# A nanobody against bacterial translation initiation factor IF-1

The starting design is a 120-residue nanobody that rests on bacterial translation initiation factor IF-1 through CDR2, CDR3 and a few framework residues. All structures and outcomes here are computed predictions, not experimental measurements.

Target sequence: MQKRDEIEIEGKVIDVLPNTLFRVEIEKSLDVPELVGRVILCHISGKMRMHYIRLLEGDRVRAEMSPKYDLDKGRITFRLK

Starting binder: QLQLVESGGGLVQPGGSLRLSCEASGFTFSTVAMAWYRQAPGKQRELVAFIFSSGYIYYADSVKGRFTISRDNAKNTVYLQMNSLRPEDTAIYYCAKHELLPRGTYLIYWGKGTPVTVSS

This is the structural model for those sequences.
């Protein structure tokens, strides 16, 4: 989003953890390329929780992160494939 | 030895301007994300502005449009231009180095701070 402060990334779920947490390895970050290769700890969006979206190791996701919150954390907003 | 030395703080009237500088040494400046934080008395330190080594910039909502962060890699210096200052901008301003690690962690190194007082 042009007016949003959050950084959009795409990555791969590399670990599924308790309490609906996931480790995601960043594969694509157009605006901030230096983030590619980092592993961040993600939770899923409220919308995905409401729709009971299940994520597995190997799934590709879109996520948001921001220096405002924590640089090693993100929020998964969309399951790609 | 890693050092971050802030300068440029002081007393200013509402609506005024200040330019803060942070000179860095002891690390490769051009590859590191830099930030300005501030801490008002009795409050927690909060992020003001962040600049990635790629040049991507983030501003806190409270300063957007009034503050500008920039960096000069040749001088190992990050700046904060502060315009249209308000009394609520009164705080100690800290320069910070963010070392982004590949395995899901990062480290923050702090300067000593430079006080800014905005008062009529």
């Amino acid at each position: 989003m042009q007016k949003r402060d959050e950084i959009e990334i795409e990555g791969k779920v590399i670990d599924v953890l308790p309490n609906t947490l996931f480790r995601v390895e960043i594969e694509k970050s157009l605006d901030v390329p230096e983030l590619v290769g980092r592993v961040i700890l993600c939770h899923i969006s409220g919308k995905m929780r409401m729709h009971y979206i299940r994520l597995l190791e190997g799934d590709r996701v879109r996520a948001e992160m921001s220096p405002k919150y924590d640089l090693d954390k993100g929020r998964i907003t969309f399951r790609l494939k | 030895q890693l050092q971050l030395v802030e300068s440029g703080g002081g007393l200013v009237q509402p609506g005024g301007s200040l330019r803060l500088s942070c000179e860095a040494s002891g690390f490769t400046f051009s590859t590191v994300a830099m930030a300005w934080y501030r801490q008002a008395p009795g409050k927690q330190r909060e992020l003001v502005a962040f600049i990635f080594s790629s040049g991507y910039i983030y501003y806190a909502d409270s300063v957007k449009g009034r503050f500008t962060i920039s960096r000069d890699n040749a001088k190992n210096t990050v700046y904060l231009q502060m315009n249209s200052l308000r009394p609520e901008d009164t705080a100690i301003y800290y320069c910070a180095k963010h070392e982004l690690l590949p395995r899901g962690t990062y480290l923050i190194y702090w300067g000593k701070g430079t006080p800014v007082t905005v008062s009529s």

Numbering is sequential along each chain, not by an antibody scheme. In CDR2, Phe50, Phe52, Tyr56 and Tyr58 cover a largely nonpolar patch around target Ile7, Val32, Pro67 and Leu71, while Ser53 and Ser54 hydrogen-bond to target Glu34. The CDR3 backbone bonds to target Arg38 and Val39, and framework Lys64 forms a salt bridge with target Asp5.

Each mutant is made from, and compared with, the best binder so far, called the parent.

## CDR3 and the CDR2 aromatic face

The tyrosine 106 to phenylalanine mutant is predicted to engage the target less strongly than the parent. The tyrosine lies against target Asp70, Leu71 and Asp72 and hydrogen-bonds to Asp70. Without the hydroxyl no reliable pose emerges, suggesting that this acidic edge prefers a polar ring.

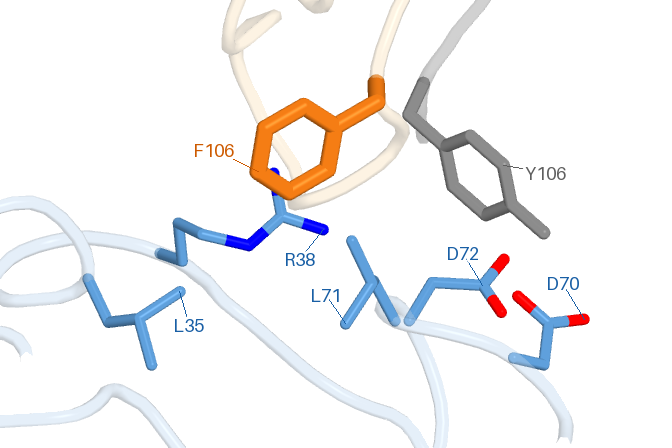
Tyrosine 106 (old side chain, gray) to phenylalanine (new, orange), with target Leu35, Arg38, Asp70, Leu71 and Asp72 in blue. Dashes in these pictures mark polar contacts in a single prediction; some don't hold up in repeat predictions, and the text doesn't count them.

Glycine 104 to arginine hardly moves predicted binding and is not kept. Its backbone bond shifts from target Val39 to Arg38. Binder Arg103 gains a salt bridge with target Glu25, but binder Pro102 and Tyr106 lose their bonds to target Val39 and Asp70, so gains and losses may cancel.

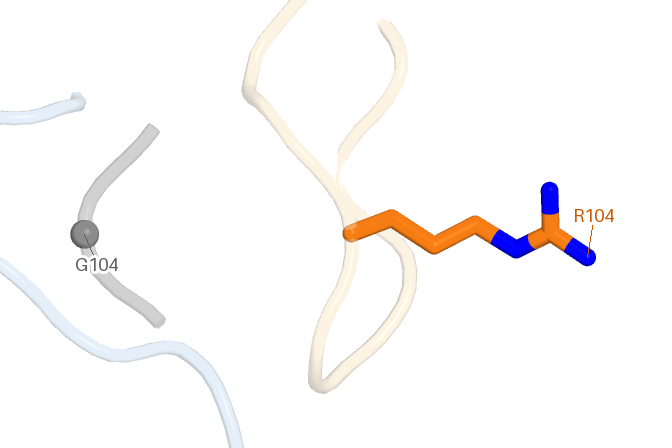
Glycine 104 to arginine, with the old binder laid onto the new pose.

With tyrosine 56 to alanine and tyrosine 106 to phenylalanine together, affinity is estimated to be far lower than the parent's. The ring covering target Ile7, Asp31 and Val32 is gone, and the binder cannot be placed with confidence. The drop exceeds that for Phe106 alone, suggesting that ring matters.

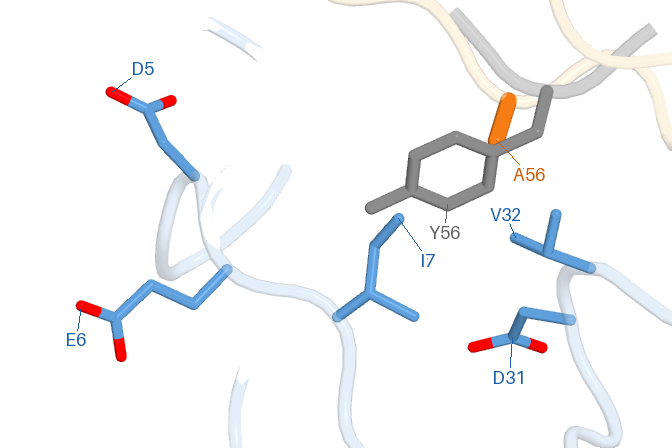
Tyrosine 56 to alanine, near target Ile7, Asp31 and Val32.

Phenylalanine 52 to valine greatly weakens modelled binding. The phenylalanine sits among target Ile7, Val32, Glu34 and Pro67. A short, branched valine probably cannot span them, and the mutant has no dependable pose.

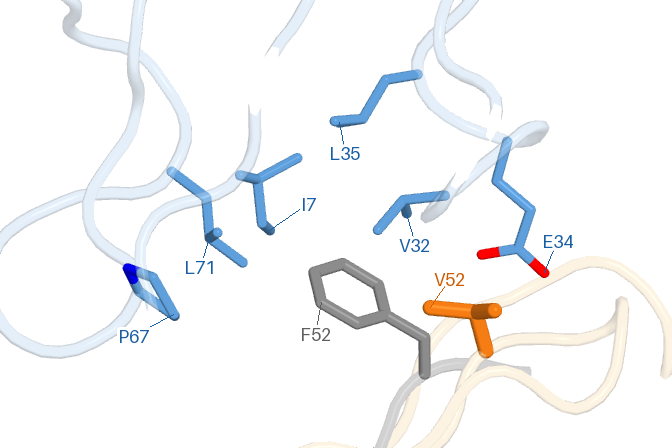
Phenylalanine 52 to valine, among target Ile7, Val32, Glu34 and Pro67.

Serine 53 to alanine with tyrosine 56 to phenylalanine seems to enhance predicted affinity, and this mutant becomes the parent. Binder Ala53 gives up the side-chain bond to target Glu34 but keeps the backbone one. Binder Phe56 still covers target Ile7, Asp31 and Val32 and now reaches Gln2. Both hydroxyls appear dispensable, though neither substitution can be credited alone.

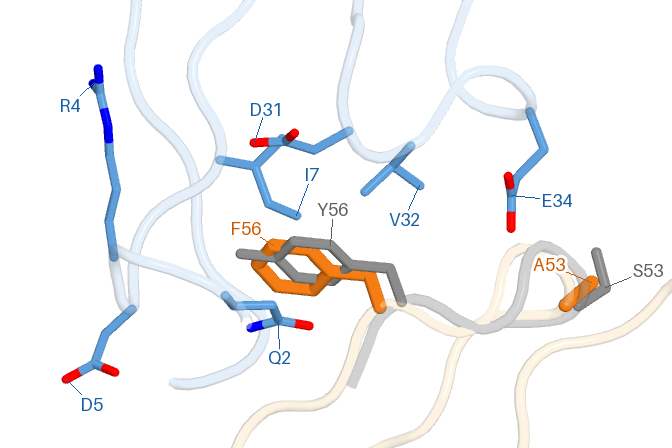
Serine 53 to alanine and tyrosine 56 to phenylalanine, with target Gln2, Ile7, Asp31, Val32 and Glu34.

## Around target Arg38, Glu34 and Pro67

If leucine 100 is changed to threonine, binding is expected to go down. Both residues lean on target Arg38, so the contacts do not explain the loss. Leucine may simply cover the arginine's aliphatic stem better.

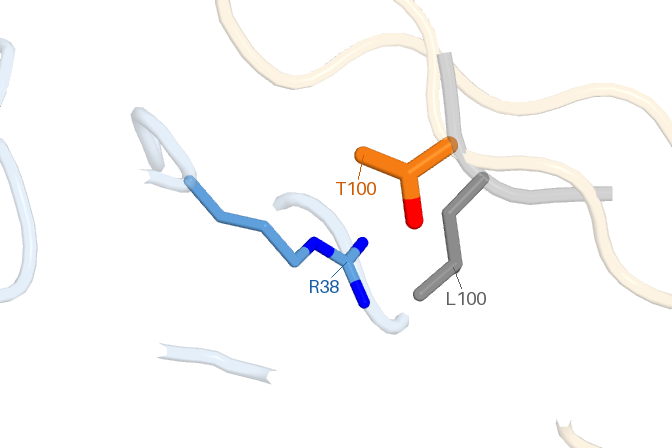
Leucine 100 to threonine, beside target Arg38.

The mutant combining serine 54 to tyrosine and phenylalanine 56 to alanine is predicted to engage the target far less strongly than the parent. It removes the serine hydroxyl that bonds to target Glu34 and the ring over target Ile7 and Val32, and no convincing pose remains. Crowding at 54, lost packing at 56 or both could be responsible.

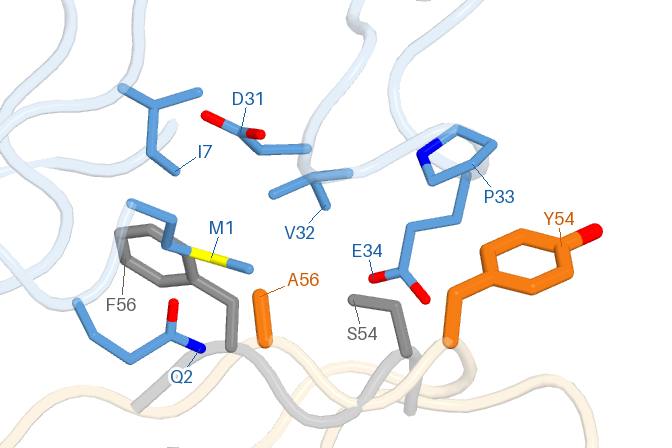
Serine 54 to tyrosine and phenylalanine 56 to alanine, with target Ile7, Asp31, Val32 and Glu34.

Tyrosine 58 to aspartate with arginine 103 to lysine impairs computed binding. Binder Asp58 stays against target Pro67 and Lys68 and adds a bond to the Lys68 backbone, while Lys103, like the arginine, only grazes target Val39. Binder Leu47 and Asp61 gain contact with target Lys68, but Leu47 and Phe50 leave Pro67. That lost nonpolar packing may be the cost, although the two substitutions cannot be separated here.

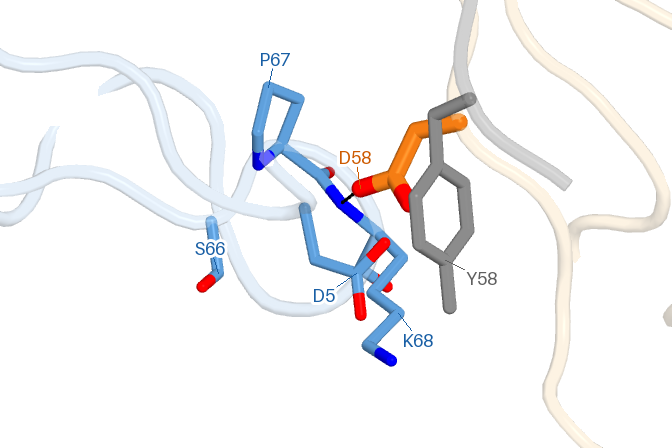
Tyrosine 58 to aspartate, with target Asp5, Ser66, Pro67 and Lys68.

For glycine 55 to histidine with phenylalanine 56 to leucine, estimated affinity is far below the parent's. The glycine has no lasting target contact but may permit a tight CDR2 turn, and leucine lacks the flat face that covers target Ile7, Asp31 and Val32. With no trustworthy pose, either could be the cause.

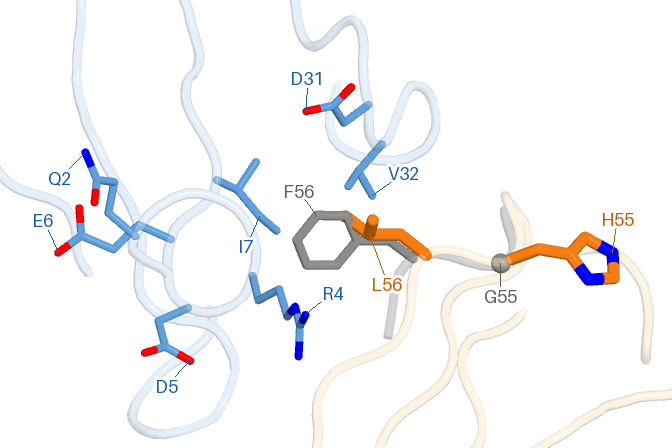
Glycine 55 to histidine and phenylalanine 56 to leucine, near target Gln2, Ile7, Asp31 and Val32.

Phenylalanine 52 to methionine sharply weakens predicted binding. Methionine is nonpolar and longer than valine, yet it too leaves the pose uncertain. The site between target Ile7, Val32, Glu34 and Pro67 appears to need the breadth and rigidity of a ring.

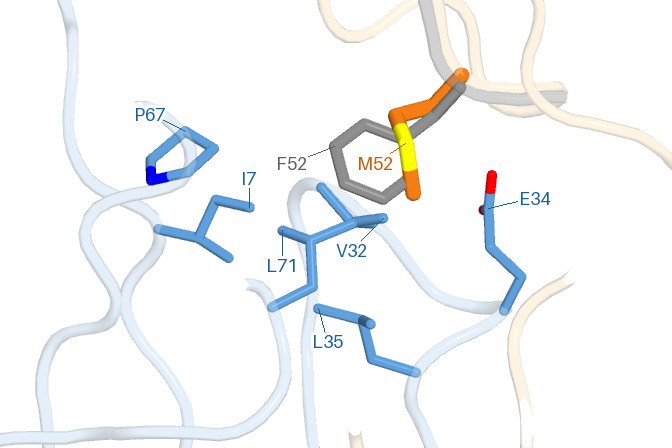
Phenylalanine 52 to methionine, among target Ile7, Val32, Glu34, Pro67 and Leu71.

## CDR3 beside target Arg38, Leu71 and Asp72

Threonine 105 to glycine appears to enhance modelled affinity and is carried forward. The threonine only brushes target Arg38 and Asp72, whereas the glycine backbone hydrogen-bonds to both. Binder Arg103 also gains a backbone pairing with target Val39. Removing the branched side chain probably lets the loop settle against the target strand.

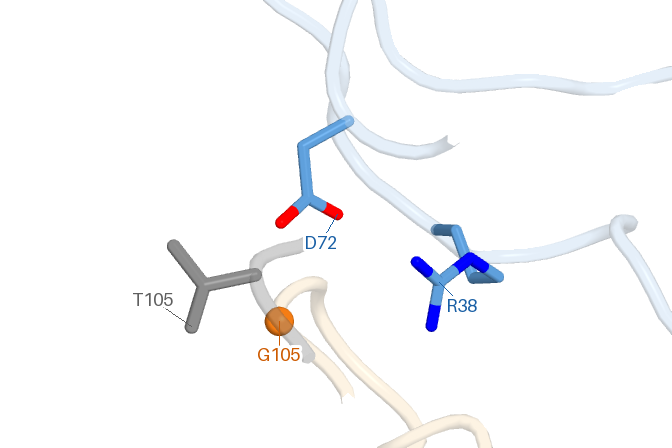
Threonine 105 to glycine, with target Arg38 and Asp72.

If histidine 98 is changed to valine, binding is predicted to go up, and this mutant becomes the parent. The histidine makes no consistent contact, and valine only just reaches target Leu71. A nonpolar neighbor may suit that leucine or steady CDR3, but so light a touch explains little.

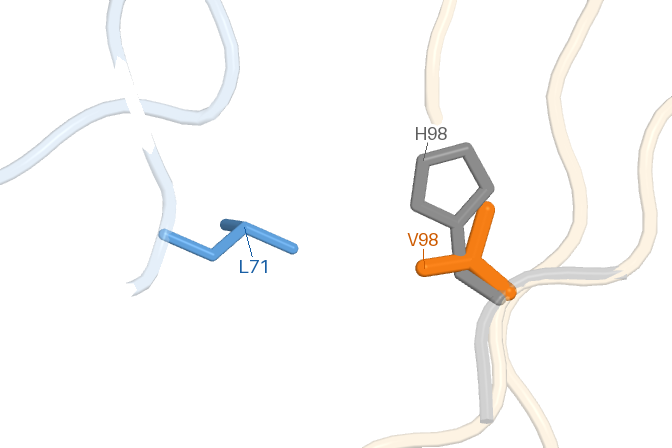
Histidine 98 to valine, beside target Leu71.

## The rim at target Lys68, and CDR1

The tyrosine 58 to aspartate mutant is predicted to engage the target about as strongly as the parent, and is not kept. Aspartate retains the packing against target Pro67 and Lys68 and adds hydrogen bonds to Ser66 and the Lys68 backbone. Binder Leu47 and Leu100 gain packing with target Lys68 and Leu71, perhaps offset by binder Tyr106 losing its bond to target Asp70.

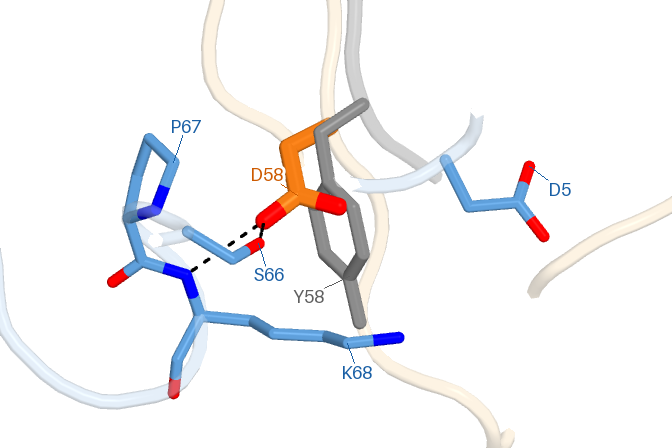
Tyrosine 58 to aspartate, beside target Ser66, Pro67 and Lys68.

Valine 32 to alanine, in the binder's CDR1, makes little difference to predicted binding, so the parent stays. Neither side chain holds a contact with the target, which fits a position outside the interface.

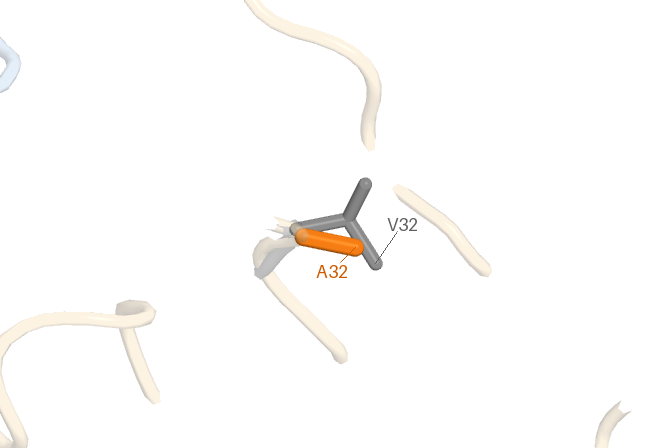
Binder valine 32 to alanine, with no target residue close enough to draw.

With tyrosine 58 to aspartate and tyrosine 106 to histidine, affinity is estimated to be close to the parent's, and neither is adopted. Binder Asp58 again bonds to target Ser66 and Lys68. Binder His106 stays on target Leu71 and bonds to Asp72 in place of Asp70. A polar ring thus seems able to serve here without that particular Asp70 bond.

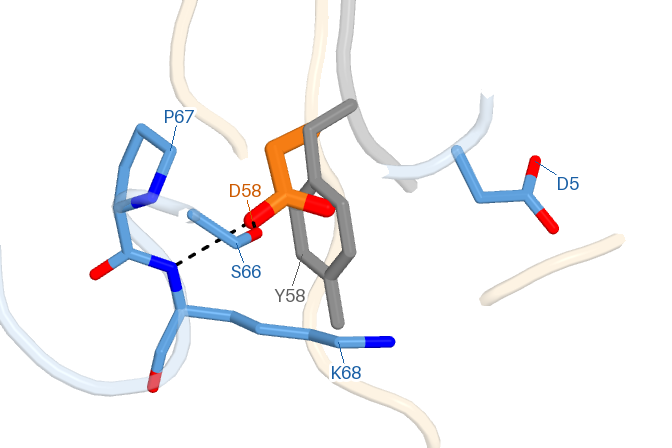
Tyrosine 58 to aspartate, near target Asp5, Ser66, Pro67 and Lys68.

## The CDR3 tip and the target's N-terminal segment

Glycine 105 to phenylalanine weakens modelled binding. The backbone keeps its bond to target Arg38 but loses Asp72. Although binder Gly104 gains a bond to target Arg38, binder Arg103 lets go of target Glu25 and Gly37, and Phe52 leaves target Leu71. As with threonine, a side chain here probably disturbs how the loop sits.

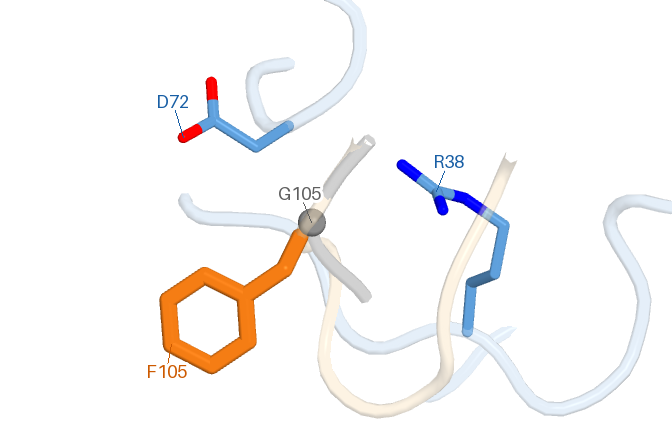
Glycine 105 to phenylalanine, with target Arg38 and Asp72.

Tyrosine 58 to arginine seems to diminish predicted affinity. Arginine keeps target Pro67 but leaves Lys68 to bond with the backbone of Asp5 and Glu6. Binder Phe56 and Ile57 both lose hold of target Gln2, which may outweigh the new bonds.

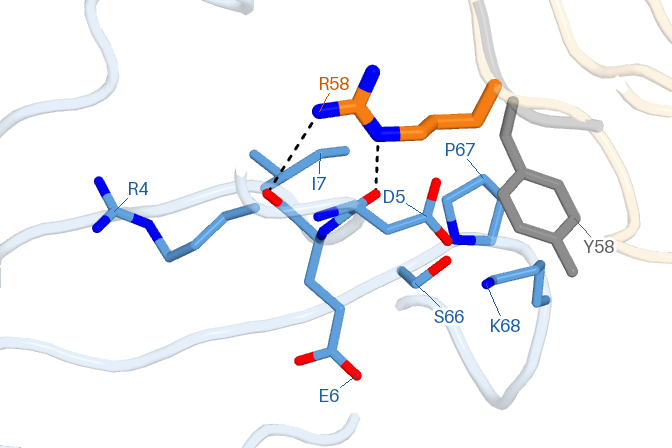
Tyrosine 58 to arginine, with target Asp5, Glu6, Pro67 and Lys68.

If proline 102 is changed to tyrosine, binding is expected to stay about flat, and proline is retained. It skims target Gly37 and Arg38, while tyrosine finds no stable partner. Binder Asp61 loses a salt bridge with target Lys68, and Arg103 its bond to target Gly37, at no evident cost.

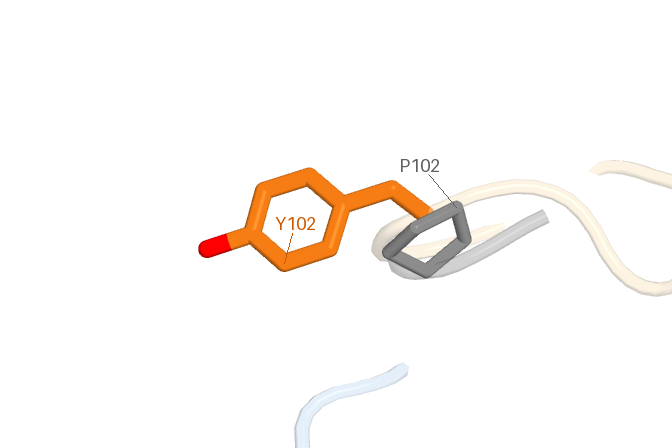
Proline 102 to tyrosine, with no target residue close enough to draw.

The phenylalanine 56 to serine mutant is predicted to engage the target less strongly than the parent. Serine trades packing across target Gln2, Ile7, Asp31 and Val32 for a bond to the Asp31 backbone. Binder Phe52 and Ile57 also lose target Leu71 and Gln2. New packing by binder Ser54 and Tyr58 on target Pro33 and Asp5 apparently cannot replace the ring.

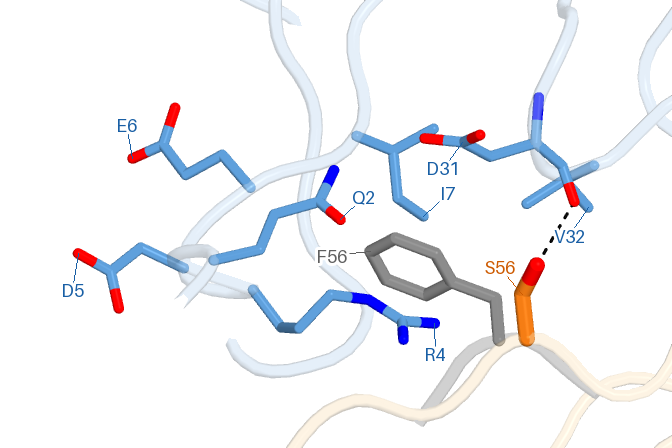
Phenylalanine 56 to serine, with target Gln2, Ile7, Asp31 and Val32.

## The whole interface

The best design carries serine 53 to alanine, tyrosine 56 to phenylalanine, histidine 98 to valine and threonine 105 to glycine. It is predicted to bind far better than the start, with a confidently modelled interface.

Final binder: QLQLVESGGGLVQPGGSLRLSCEASGFTFSTVAMAWYRQAPGKQRELVAFIFASGFIYYADSVKGRFTISRDNAKNTVYLQMNSLRPEDTAIYYCAKVELLPRGGYLIYWGKGTPVTVSS

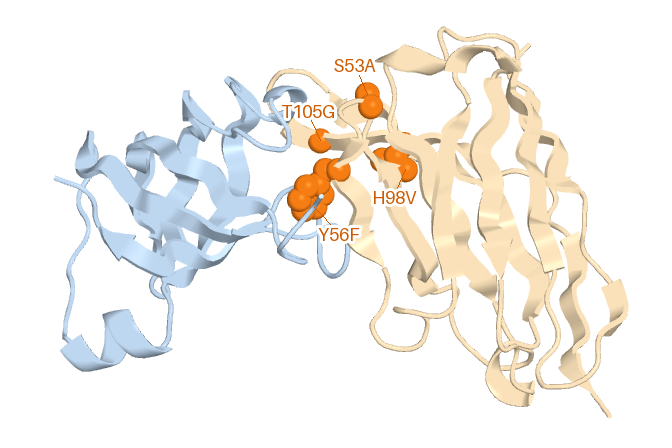
The final complex, with the target pale blue, the binder pale orange and side chains that differ from the start as orange spheres.

The predictions favor an aromatic CDR2 face over target Ile7, Val32, Pro67 and Leu71. Binder position 52 wants phenylalanine, with valine and methionine both very costly, and every mutant lacking a ring at 56 fares worse. Between them, the favored design keeps small residues, with Ala53 and Ser54 bonding to target Glu34.

In CDR3, they favor valine at 98, leucine over threonine at 100, a ring that can hydrogen-bond at 106, and glycine at 105, whose backbone reaches target Arg38 and Asp72. Binder positions 32 and 102 tolerate the substitutions tried, and 58 accepts aspartate alone but not arginine. The main things to avoid are bulk at 105 and giving up aromatic packing at 52 or 56, even in exchange for a new hydrogen bond.